# Designing an antibody Fv against a Nannocystis DUF4404 family protein

The target is a DUF4404 family protein from Nannocystis: MSHTDQLRQTLTHLHHELESVSTADPEVRGMLTQTLREIADRLSARGGEVATQPTTAIADVETVDLLRASARQFEADHPQVATAIESVVDALSRMGI

The starting Fv, numbered sequentially along each chain: VH: EVQLVQSGAEVKKPGSSVKVSCKASGGGTNFLEESWVRQAPGQGLEWMGGIIMIFKFRNYAQKFQGRVTITADESTSTAYMELSSLRSEDTAVYYCARDPKKGVPTLSSWGQGTLVTVSS VL: NFMLTQPHSVSESPGKTVTISCTRSSGSIRSSSVYWYQQRPGSAPTTVIYRDGERESGVPDRFSGSIDSSSNSASLTISGLKTEDEADYYCQSGRNPEMLVVFGGGTKLTVL

The predicted pose of the binder on its target:
Amino acid sequence: MSHTDQLRQTLTHLHHELESVSTADPEVRGMLTQTLREIADRLSARGGEVATQPTTAIADVETVDLLRASARQFEADHPQVATAIESVVDALSRMGI
Amino acid sequence: EVQLVQSGAEVKKPGSSVKVSCKASGGGTNFLEESWVRQAPGQGLEWMGGIIMIFKFRNYAQKFQGRVTITADESTSTAYMELSSLRSEDTAVYYCARDPKKGVPTLSSWGQGTLVTVSS
Amino acid sequence: NFMLTQPHSVSESPGKTVTISCTRSSGSIRSSSVYWYQQRPGSAPTTVIYRDGERESGVPDRFSGSIDSSSNSASLTISGLKTEDEADYYCQSGRNPEMLVVFGGGTKLTVL
């Protein structure tokens, strides 16, 4: 499985987990969903081939920091979401972020 | 209840392309993914590919890789499947099917089907 | 990739019970949710069972789904058979994180 495929899979999984948590703060869910959408848009704009692109083209340090902070927010009440967020961060790291 | 309405039947020549649409009627609600499934006369269901709507991520069955393109327009709740380089064995009824949001008790809806006939 | 194998056809009398099997060729049947679809002649498929054993809204209690890990299979059981149950039935697995979908070959149910 390519690094691009792994990132797509982790984004999709996190989105599905977010859709299943009705009690989470809607502002945090919305912000995170928009962040995932932006990552997905940048990935698609490169035709799905990102192994040779700079990390700032797919996601930047602020985006990764946001994801990590979000994981901490979900850790106590929705650990499955926190785990899914960390999988996205790991997939971004494998692509050179 | 959401109903999926597909575009009408088409007759195509070998080597051409067909683009089938699938639109939710009665109110576009978010859905997680849409699949395209075909059924040749007298045969079973065959998954062709799917799209994750929010991200526009596409996966295609290996058999159709390179010939099928699935796209979506969230603003109109419409998805499209385009199959190129048509052959007679592509004669089939093409269905769209959508999965609801995870955690919602209502489930997958299927379109009515679109007959595509490929003949010279 | 894996295959889902179903019997080609089954038949049974009205009022009786039939079980349609769906066996996965590689990997665990539990690694993805299993869905069941009914297709009457000339009609689009409709969902009967989602997520292994949950019935679609409006589906009678006499339809049930189950998973057997020891045989690596799923089953659709229809009790109290009615003539209107005569249809083709398909299992599906693979709404997994990779978005891969596999259908079984289909089972024609005849109610005699």
């Amino acid at each position: 499985m390519s690094h691009t495929d792994q990132l797509r899979q982790t984004l999709t999984h996190l989105h599905h987990e977010l859709e299943s948590v009705s009690t989470a703060d809607p502002e945090v869910r919305g912000m995170l969903t928009q962040t995932l959408r932006e990552i997905a848009d940048r990935l698609s704009a490169r035709g799905g081939e990102v192994a040779t692109q700079p990390t700032t083209a797919i996601a930047d340090v602020e985006t990764v920091d946001l994801l990590r902070a979000s994981a901490r927010q979900f850790e106590a009440d929705h650990p499955q979401v926190a785990t899914a967020i960390e999988s996205v961060v790991d997939a971004l790291s494998r692509m050179g972020i | 209840e959401v109903q999926l309405v597909q575009s009408g039947a088409e007759v195509k020549k070998p080597g051409s392309s067909v683009k089938v649409s699938c639109k939710a009627s009665g109110g576009g609600t978010n859905f997680l993914e849409e699949s395209w499934v075909r059924q040749a006369p007298g045969q079973g269901l065959e998954w062709m590919g799917g799209i994750i709507m929010i991200f526009k991520f596409r996966n295609y069955a290996q058999k159709f890789q390179g010939r099928v393109t699935i796209t979506a327009d969230e603003s109109t709740s419409t998805a499209y499947m385009e199959l190129s380089s048509l052959r007679s064995e592509d004669t089939a009824v093409y269905y769209c099917a959508r999965d609801p949001k995870k955690g919602v008790p209502t489930l997958s809806s299927w379109g009515q089907g679109t007959l595509v006939t490929v003949s010279s | 990739n894996f295959m889902l194998t179903q019997p080609h056809s089954v038949s049974e009398s009205p009022g009786k019970t039939v079980t349609i099997s769906c066996t996965r060729s590689s990997g665990s049947i539990r690694s993805s949710s299993v869905y069941w679809y009914q297709q009457r002649p000339g009609s689009a498929p409709t969902t009967v069972i989602y997520r292994d054993g949950e019935r679609e809204s409006g589906v009678p209690d006499r339809f049930s789904g189950s998973i057997d890990s020891s045989s690596n299979s799923a089953s659709l059981t229809i009790s109290g058979l009615k003539t209107e149950d005569e249809a083709d039935y398909y299992c599906q697995s693979g709404r997994n994180p990779e978005m891969l979908v596999v259908f079984g070959g289909g089972t024609k149910l005849t109610v005699l």

Every structure and binding outcome here is computed, and none is measured.

## Candidate 1

Does VH L32->A/S108->D improve predicted binding?

Result: No, it stays about the same, and the starting design remains the incumbent, the best so far. Alanine gives up the CDR-H1 leucine's packing against target H16, and VH F55 loses touch with target T12, so both contacts look dispensable. VH 108 makes no lasting contact either way.

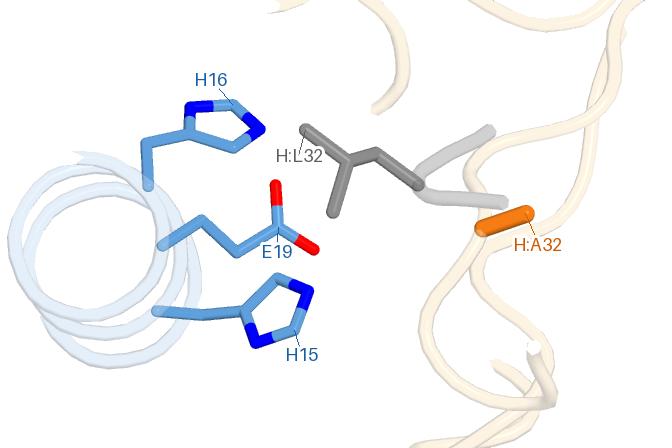
VH L32->A near target H16, with the old side chain gray, the new one orange and target residues blue. The close-ups each come from a single predicted structure, whose polar contacts are dashed; the description keeps to bonds found in a majority of the models.

## Candidate 2

Gain, loss or no change from VH F55->E/VL P97->S?

Result: A predicted loss. VH F55 in CDR-H2 lies against target helix residues L11, T12, H15, L36, R37 and A40, while VL P97 meets target Q9. The candidate cannot be placed reliably, perhaps because a carboxylate suits the phenylalanine's partly nonpolar surroundings poorly.

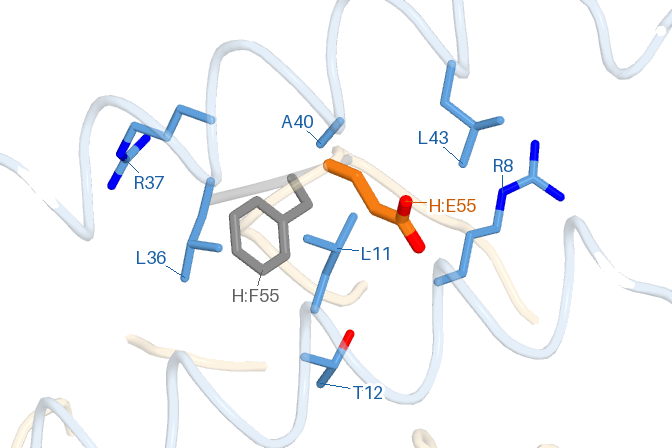
VH F55->E among target L11, L36, R37 and A40.

## Candidate 3

Does predicted binding fall after VH F55->N/VL E98->L?

Result: Yes, it falls. Small, polar asparagine replaces the ring lying against target L11 and L36, and leucine replaces the glutamate against target Q9. No dependable pose emerges, and either substitution could be responsible.

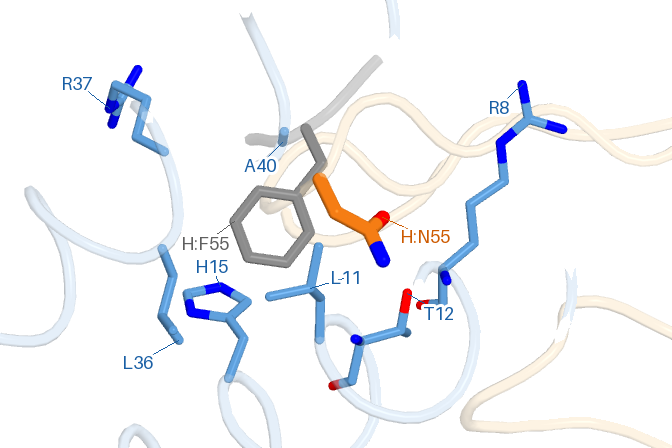
VH F55->N, overlaid on the incumbent's pose, near target L11, H15 and L36.

## Candidate 4

Is VH L32->Q/F57->Q expected to bind better?

Result: No, modelled binding is worse. The incumbent's VH F57 rests on target R8, L11 and A40; the candidate's placement is uncertain. Since VH 32 tolerates alanine, exchanging the ring for a polar amide is the likelier cause.

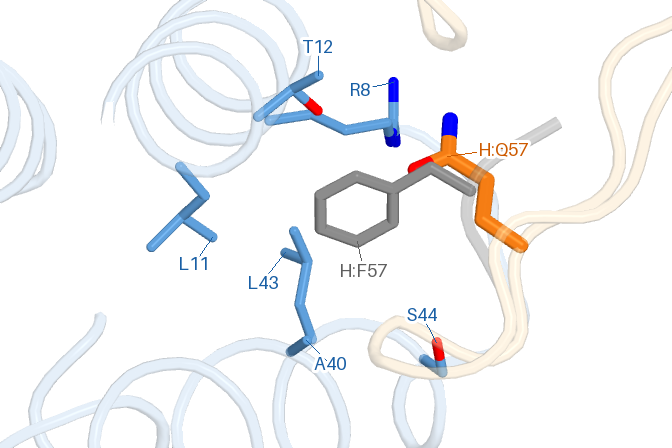
VH F57->Q beside target R8, L11 and A40.

## Candidate 5

What does VH I54->D/F55->W bring: gain, loss or neither?

Result: A computed loss. VH I54 ordinarily leans on target H15 and R37. Aspartate could in principle pair with that arginine, but no trustworthy pose supports this. Lost nonpolar packing or tryptophan's extra bulk may be the cost.

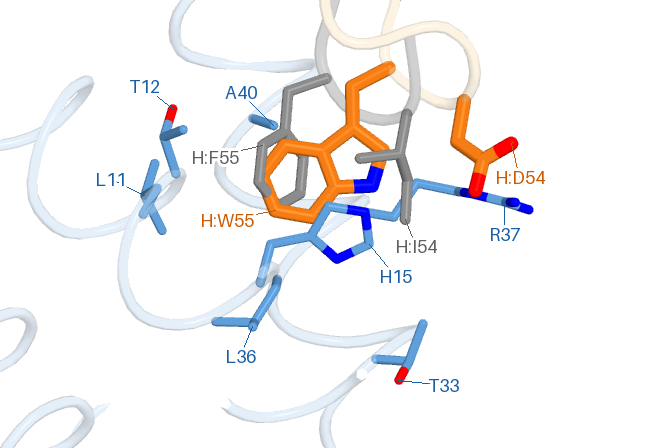
VH I54->D/F55->W near target H15, L36 and R37.

## Candidate 6

Does VH I54->V/F55->I lower predicted binding?

Result: Yes, it does. Both side chains stay hydrophobic, yet the Fv finds no convincing position. Valine is shorter than isoleucine, and isoleucine lacks phenylalanine's flat face, suggesting that shape matters around target H15 and R37.

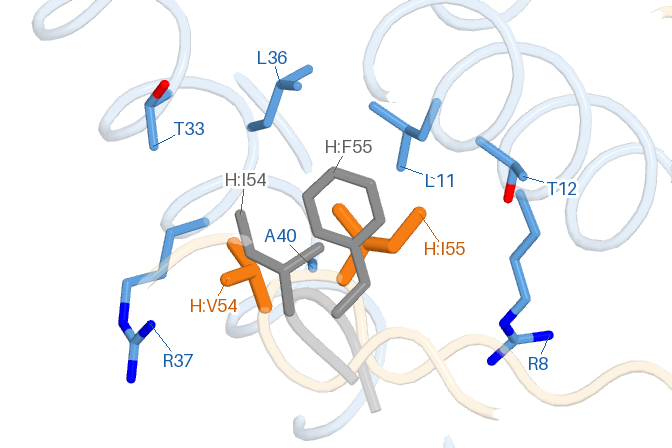
VH I54->V/F55->I near target L11, L36 and R37.

## Candidate 7

Can VH F55->Y/K101->I strengthen binding?

Result: No, it is predicted to weaken. Tyrosine adds a hydroxyl to the ring by target L11 and L36, while isoleucine cannot keep the lysine's salt bridge to target E19. With the pose unresolved, contacts cannot separate these effects.

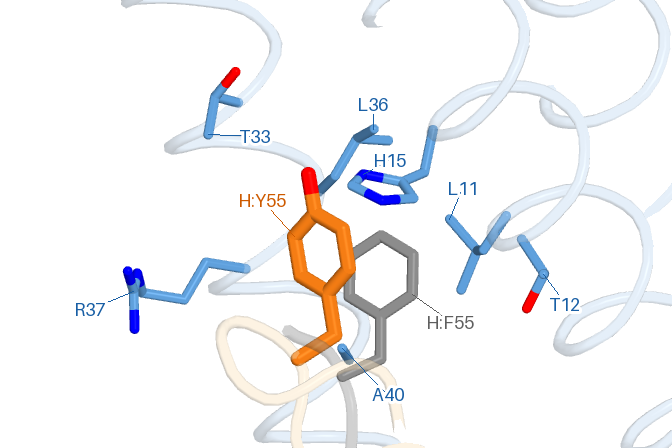
VH F55->Y among target L11, H15 and L36.

## Candidate 8

Better, worse or level with VH I54->R/VL E98->D?

Result: Worse, by prediction. Arginine puts positive charge where isoleucine packs against target R37, and aspartate shortens the side chain reaching target Q9. Repulsion is plausible, though the modelled complex is too uncertain to show it.

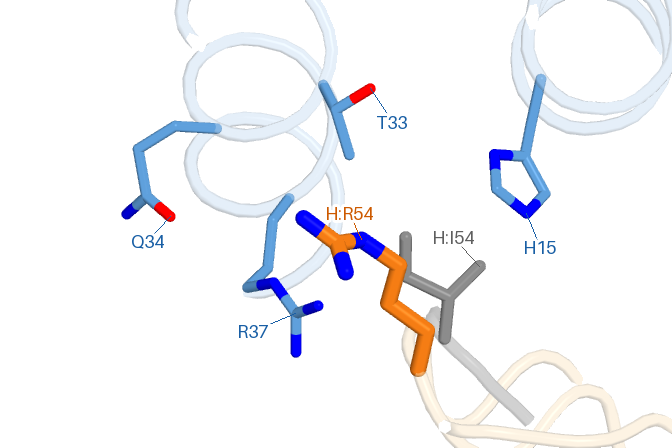
VH I54->R, overlaid on the incumbent's pose, near target H15 and R37.

## Candidate 9

Does binding drop with VH F55->Q/VL P97->S?

Result: Yes, predicted binding drops. Glutamine offers a flexible, polar chain in place of the ring against target L11 and L36, and serine replaces the proline at target Q9. No clear pose results. Candidate 2 shares this serine, so neither isolates VH 55.

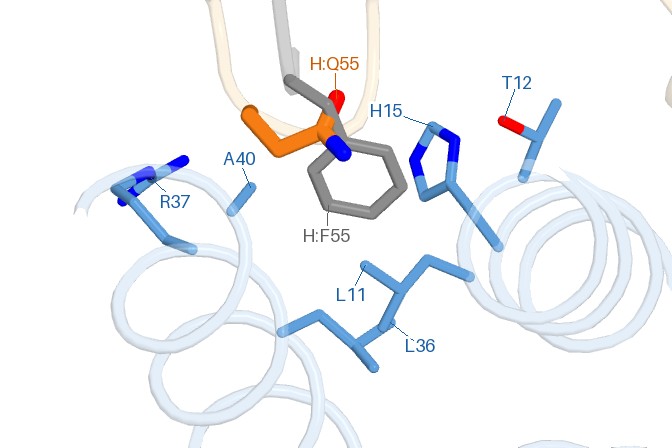
VH F55->Q near target L11, L36 and A40.

## Candidate 10

Does VH L32->Y/K102->D help the Fv bind?

Result: No, predicted binding is about level, and the incumbent stays. The pose shifts: tyrosine only grazes target H15 and E19, while VH E33 gains a hydrogen bond to target H16, the leucine's former partner. VH 102 trades its salt bridge with target E17 for a faint contact with target R29, suggesting that the bridge is expendable.

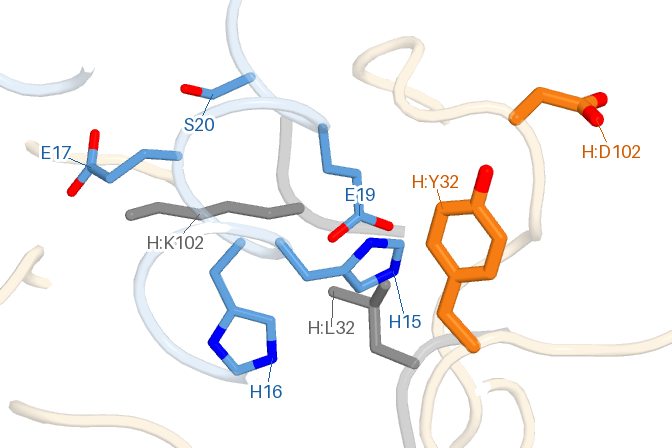
VH L32->Y/K102->D near target H15, H16, E17 and E19.

## Candidate 11

Gain, loss or no change from VH K101->H/K102->G?

Result: A predicted gain, and this becomes the incumbent. The CDR-H3 lysines' salt bridges to target E19 and E17 disappear, and neither replacement holds a steady contact. VH L32 also leaves target H16, and VH F55 leaves target T12. These losses do not explain the gain, although exposed salt bridges often contribute little because water already solvates their charges well.

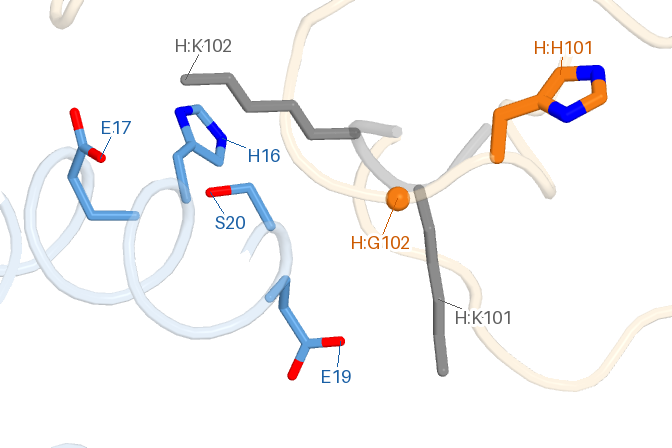
VH K101->H/K102->G near target E17 and E19.

## Candidate 12

Does VH F57->L/G103->E weaken predicted binding?

Result: Yes, greatly. Leucine removes the aromatic face against target R8, L11 and A40. Glutamate replaces a glycine whose backbone hydrogen-bonds to target H16, and might strain that loop. The new contacts cannot be established.

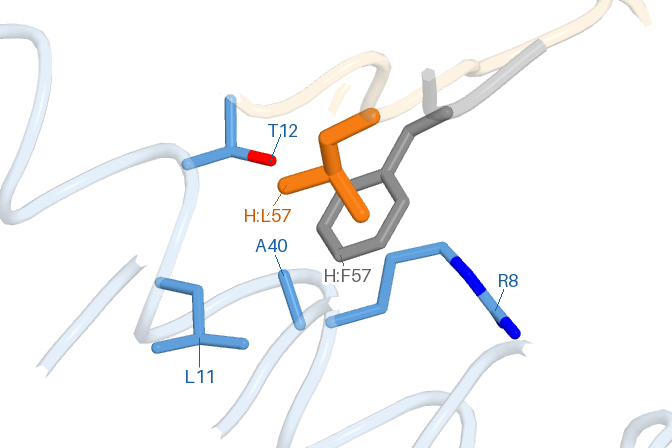
VH F57->L beside target R8, L11 and A40.

## Candidate 13

Is binding any better with VH F57->L/VL L100->Y?

Result: No, it is predicted to be far worse. The pose is unreliable. VL L100 has no stable target contact to lose, which points toward the missing VH ring, although tyrosine could also disturb CDR-L3.

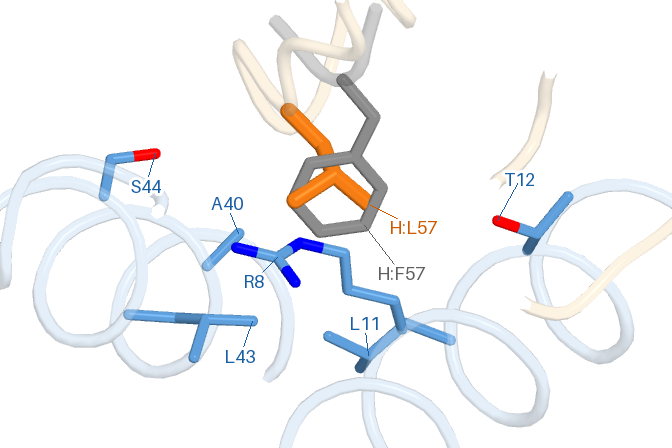
VH F57->L near target R8, L11, A40 and L43.

## Candidate 14

Up, down or unchanged after VL P97->G/M99->K?

Result: Predicted binding goes far up, making this the incumbent. Previously, proline packs against target Q9 and methionine against target T12 and H16. Now glycine only brushes target Q9 and T12, and lysine skims Q9, while VL R95 settles against target H16. A more flexible CDR-L3 may let that arginine reach the histidine ring, but neither substitution can be credited alone.

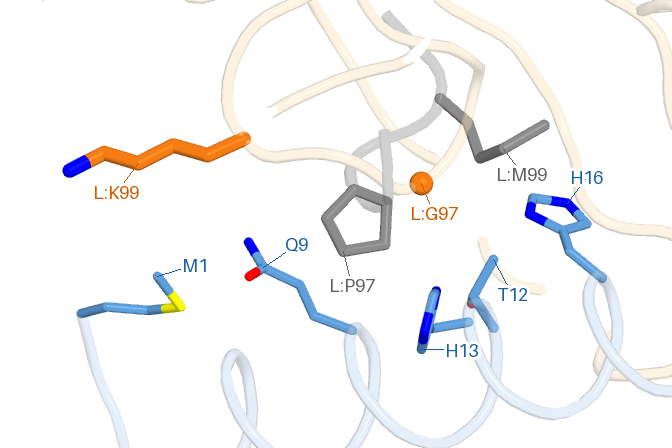
VL P97->G/M99->K near target Q9, T12 and H16.

## Candidate 15

Does binding suffer from VH F55->H/N59->D?

Result: Yes, computed binding falls sharply. Histidine offers target L11 and L36 a smaller, more polar ring. Aspartate replaces an asparagine that hydrogen-bonds to target R8, and despite the complementary charge, no credible pose emerges.

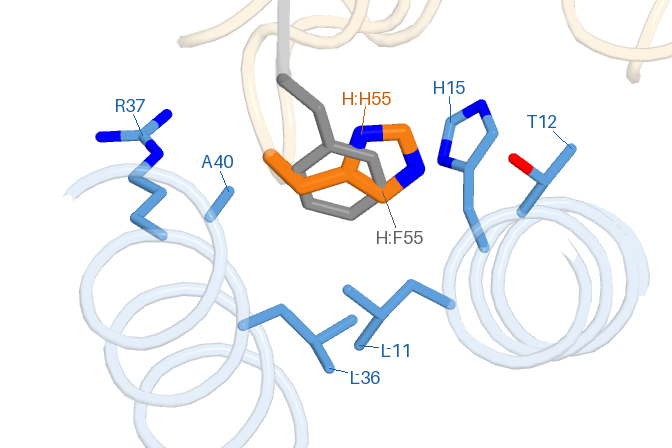
VH F55->H among target L11, H15 and L36.

## Candidate 16

Does VH F55->Y/VL R95->K raise predicted affinity?

Result: No, it lowers it greatly. The Fv's placement becomes uncertain. Tyrosine's hydroxyl may be costly to bury, and lysine keeps the charge but lacks the flat guanidinium group that arginine can offer target H16.

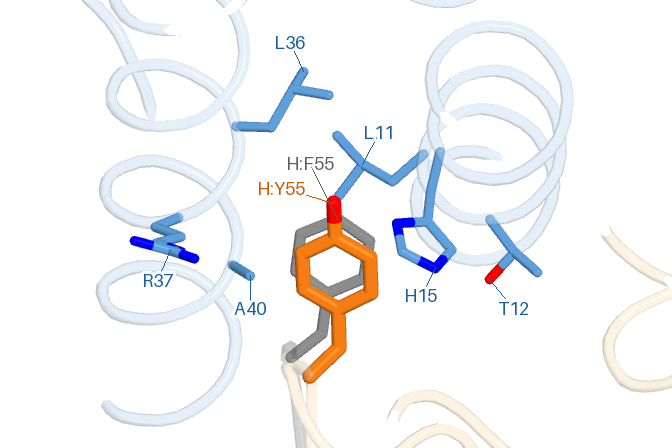
VH F55->Y near target L11, L36, R37 and A40.

## Candidate 17

Is VH F57->L/VL R95->E a gain, a loss or neither?

Result: A large predicted loss. The ring against target R8, L11 and A40 goes, and the residue against target H16 reverses charge. Both changes could remove useful packing, but there is no dependable pose to inspect.

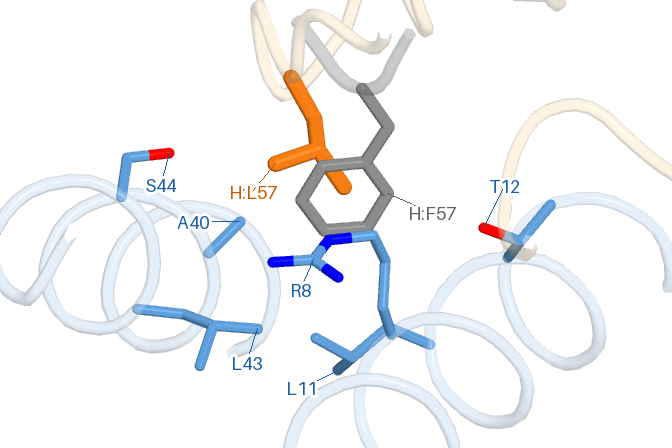
VH F57->L beside target R8, L11 and A40.

## Candidate 18

Does predicted binding decline with VL N96->Q/G97->N?

Result: Yes, steeply. VL 96 loses its light touch on target T12 and H16, while VL N97 packs against T12 and makes a backbone hydrogen bond with target Q9. The pose shifts, and VH E74 gains a salt bridge to target R37, but VL R95 leaves target H16. That loss, or reduced loop flexibility, may outweigh the new contacts.

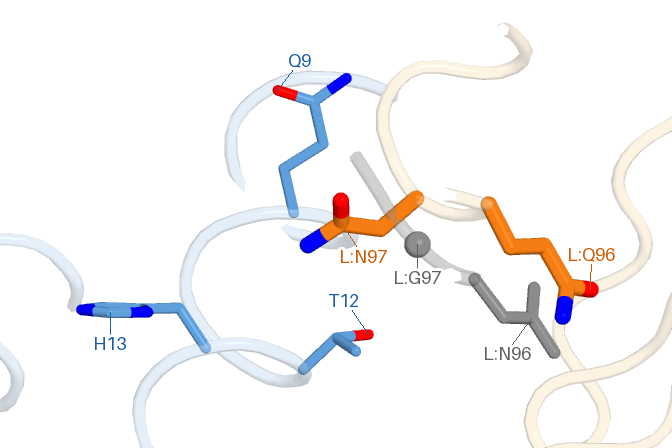
VL N96->Q/G97->N near target Q9, T12 and H13.

## What does this target want?

The best design is candidate 14, carrying VH K101->H/K102->G and VL P97->G/M99->K. It is predicted to bind far better than the start, with moderate confidence in its interface.

Its sequence: VH: EVQLVQSGAEVKKPGSSVKVSCKASGGGTNFLEESWVRQAPGQGLEWMGGIIMIFKFRNYAQKFQGRVTITADESTSTAYMELSSLRSEDTAVYYCARDPHGGVPTLSSWGQGTLVTVSS VL: NFMLTQPHSVSESPGKTVTISCTRSSGSIRSSSVYWYQQRPGSAPTTVIYRDGERESGVPDRFSGSIDSSSNSASLTISGLKTEDEADYYCQSGRNGEKLVVFGGGTKLTVL

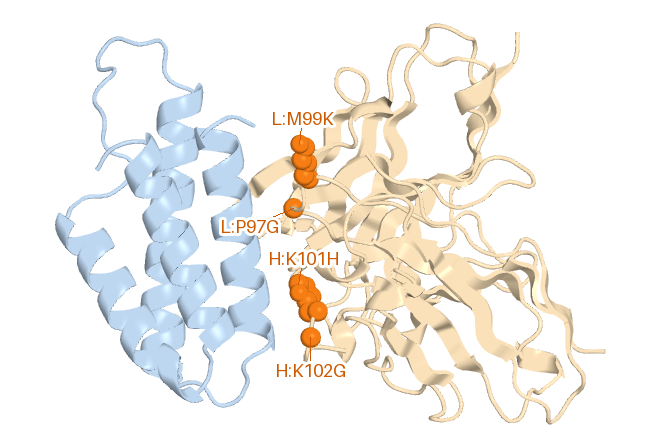
The final complex, with the target pale blue, the Fv pale orange and side chains that differ from the start as orange spheres.

The predictions favor a hydrophobic CDR-H2 against the target's helices: VH I52 on target T12, VH I54 on target H15 and R37, VH F55 across target L11, H15, L36, R37 and A40, and VH F57 on target R8, L11 and A40. Around this core, VH N59 and the VH R58 backbone hydrogen-bond to target R8, and VH L32 rests on target E19. Target H16 takes a hydrogen bond from VH E33 and packing from VL R95.

They also favor histidine and glycine over the lysines at VH 101 and 102, and glycine with lysine at VL 97 and 99, although these residues make little direct contact. Adding salt bridges or hydrogen bonds is therefore no guarantee of a better prediction.

What they discourage is replacing the phenylalanines at VH 55 and 57, the isoleucine at VH 54 or the arginine at VL 95, even with similar side chains. Every candidate that does so is predicted to bind worse, though each carries a second substitution that may share the blame.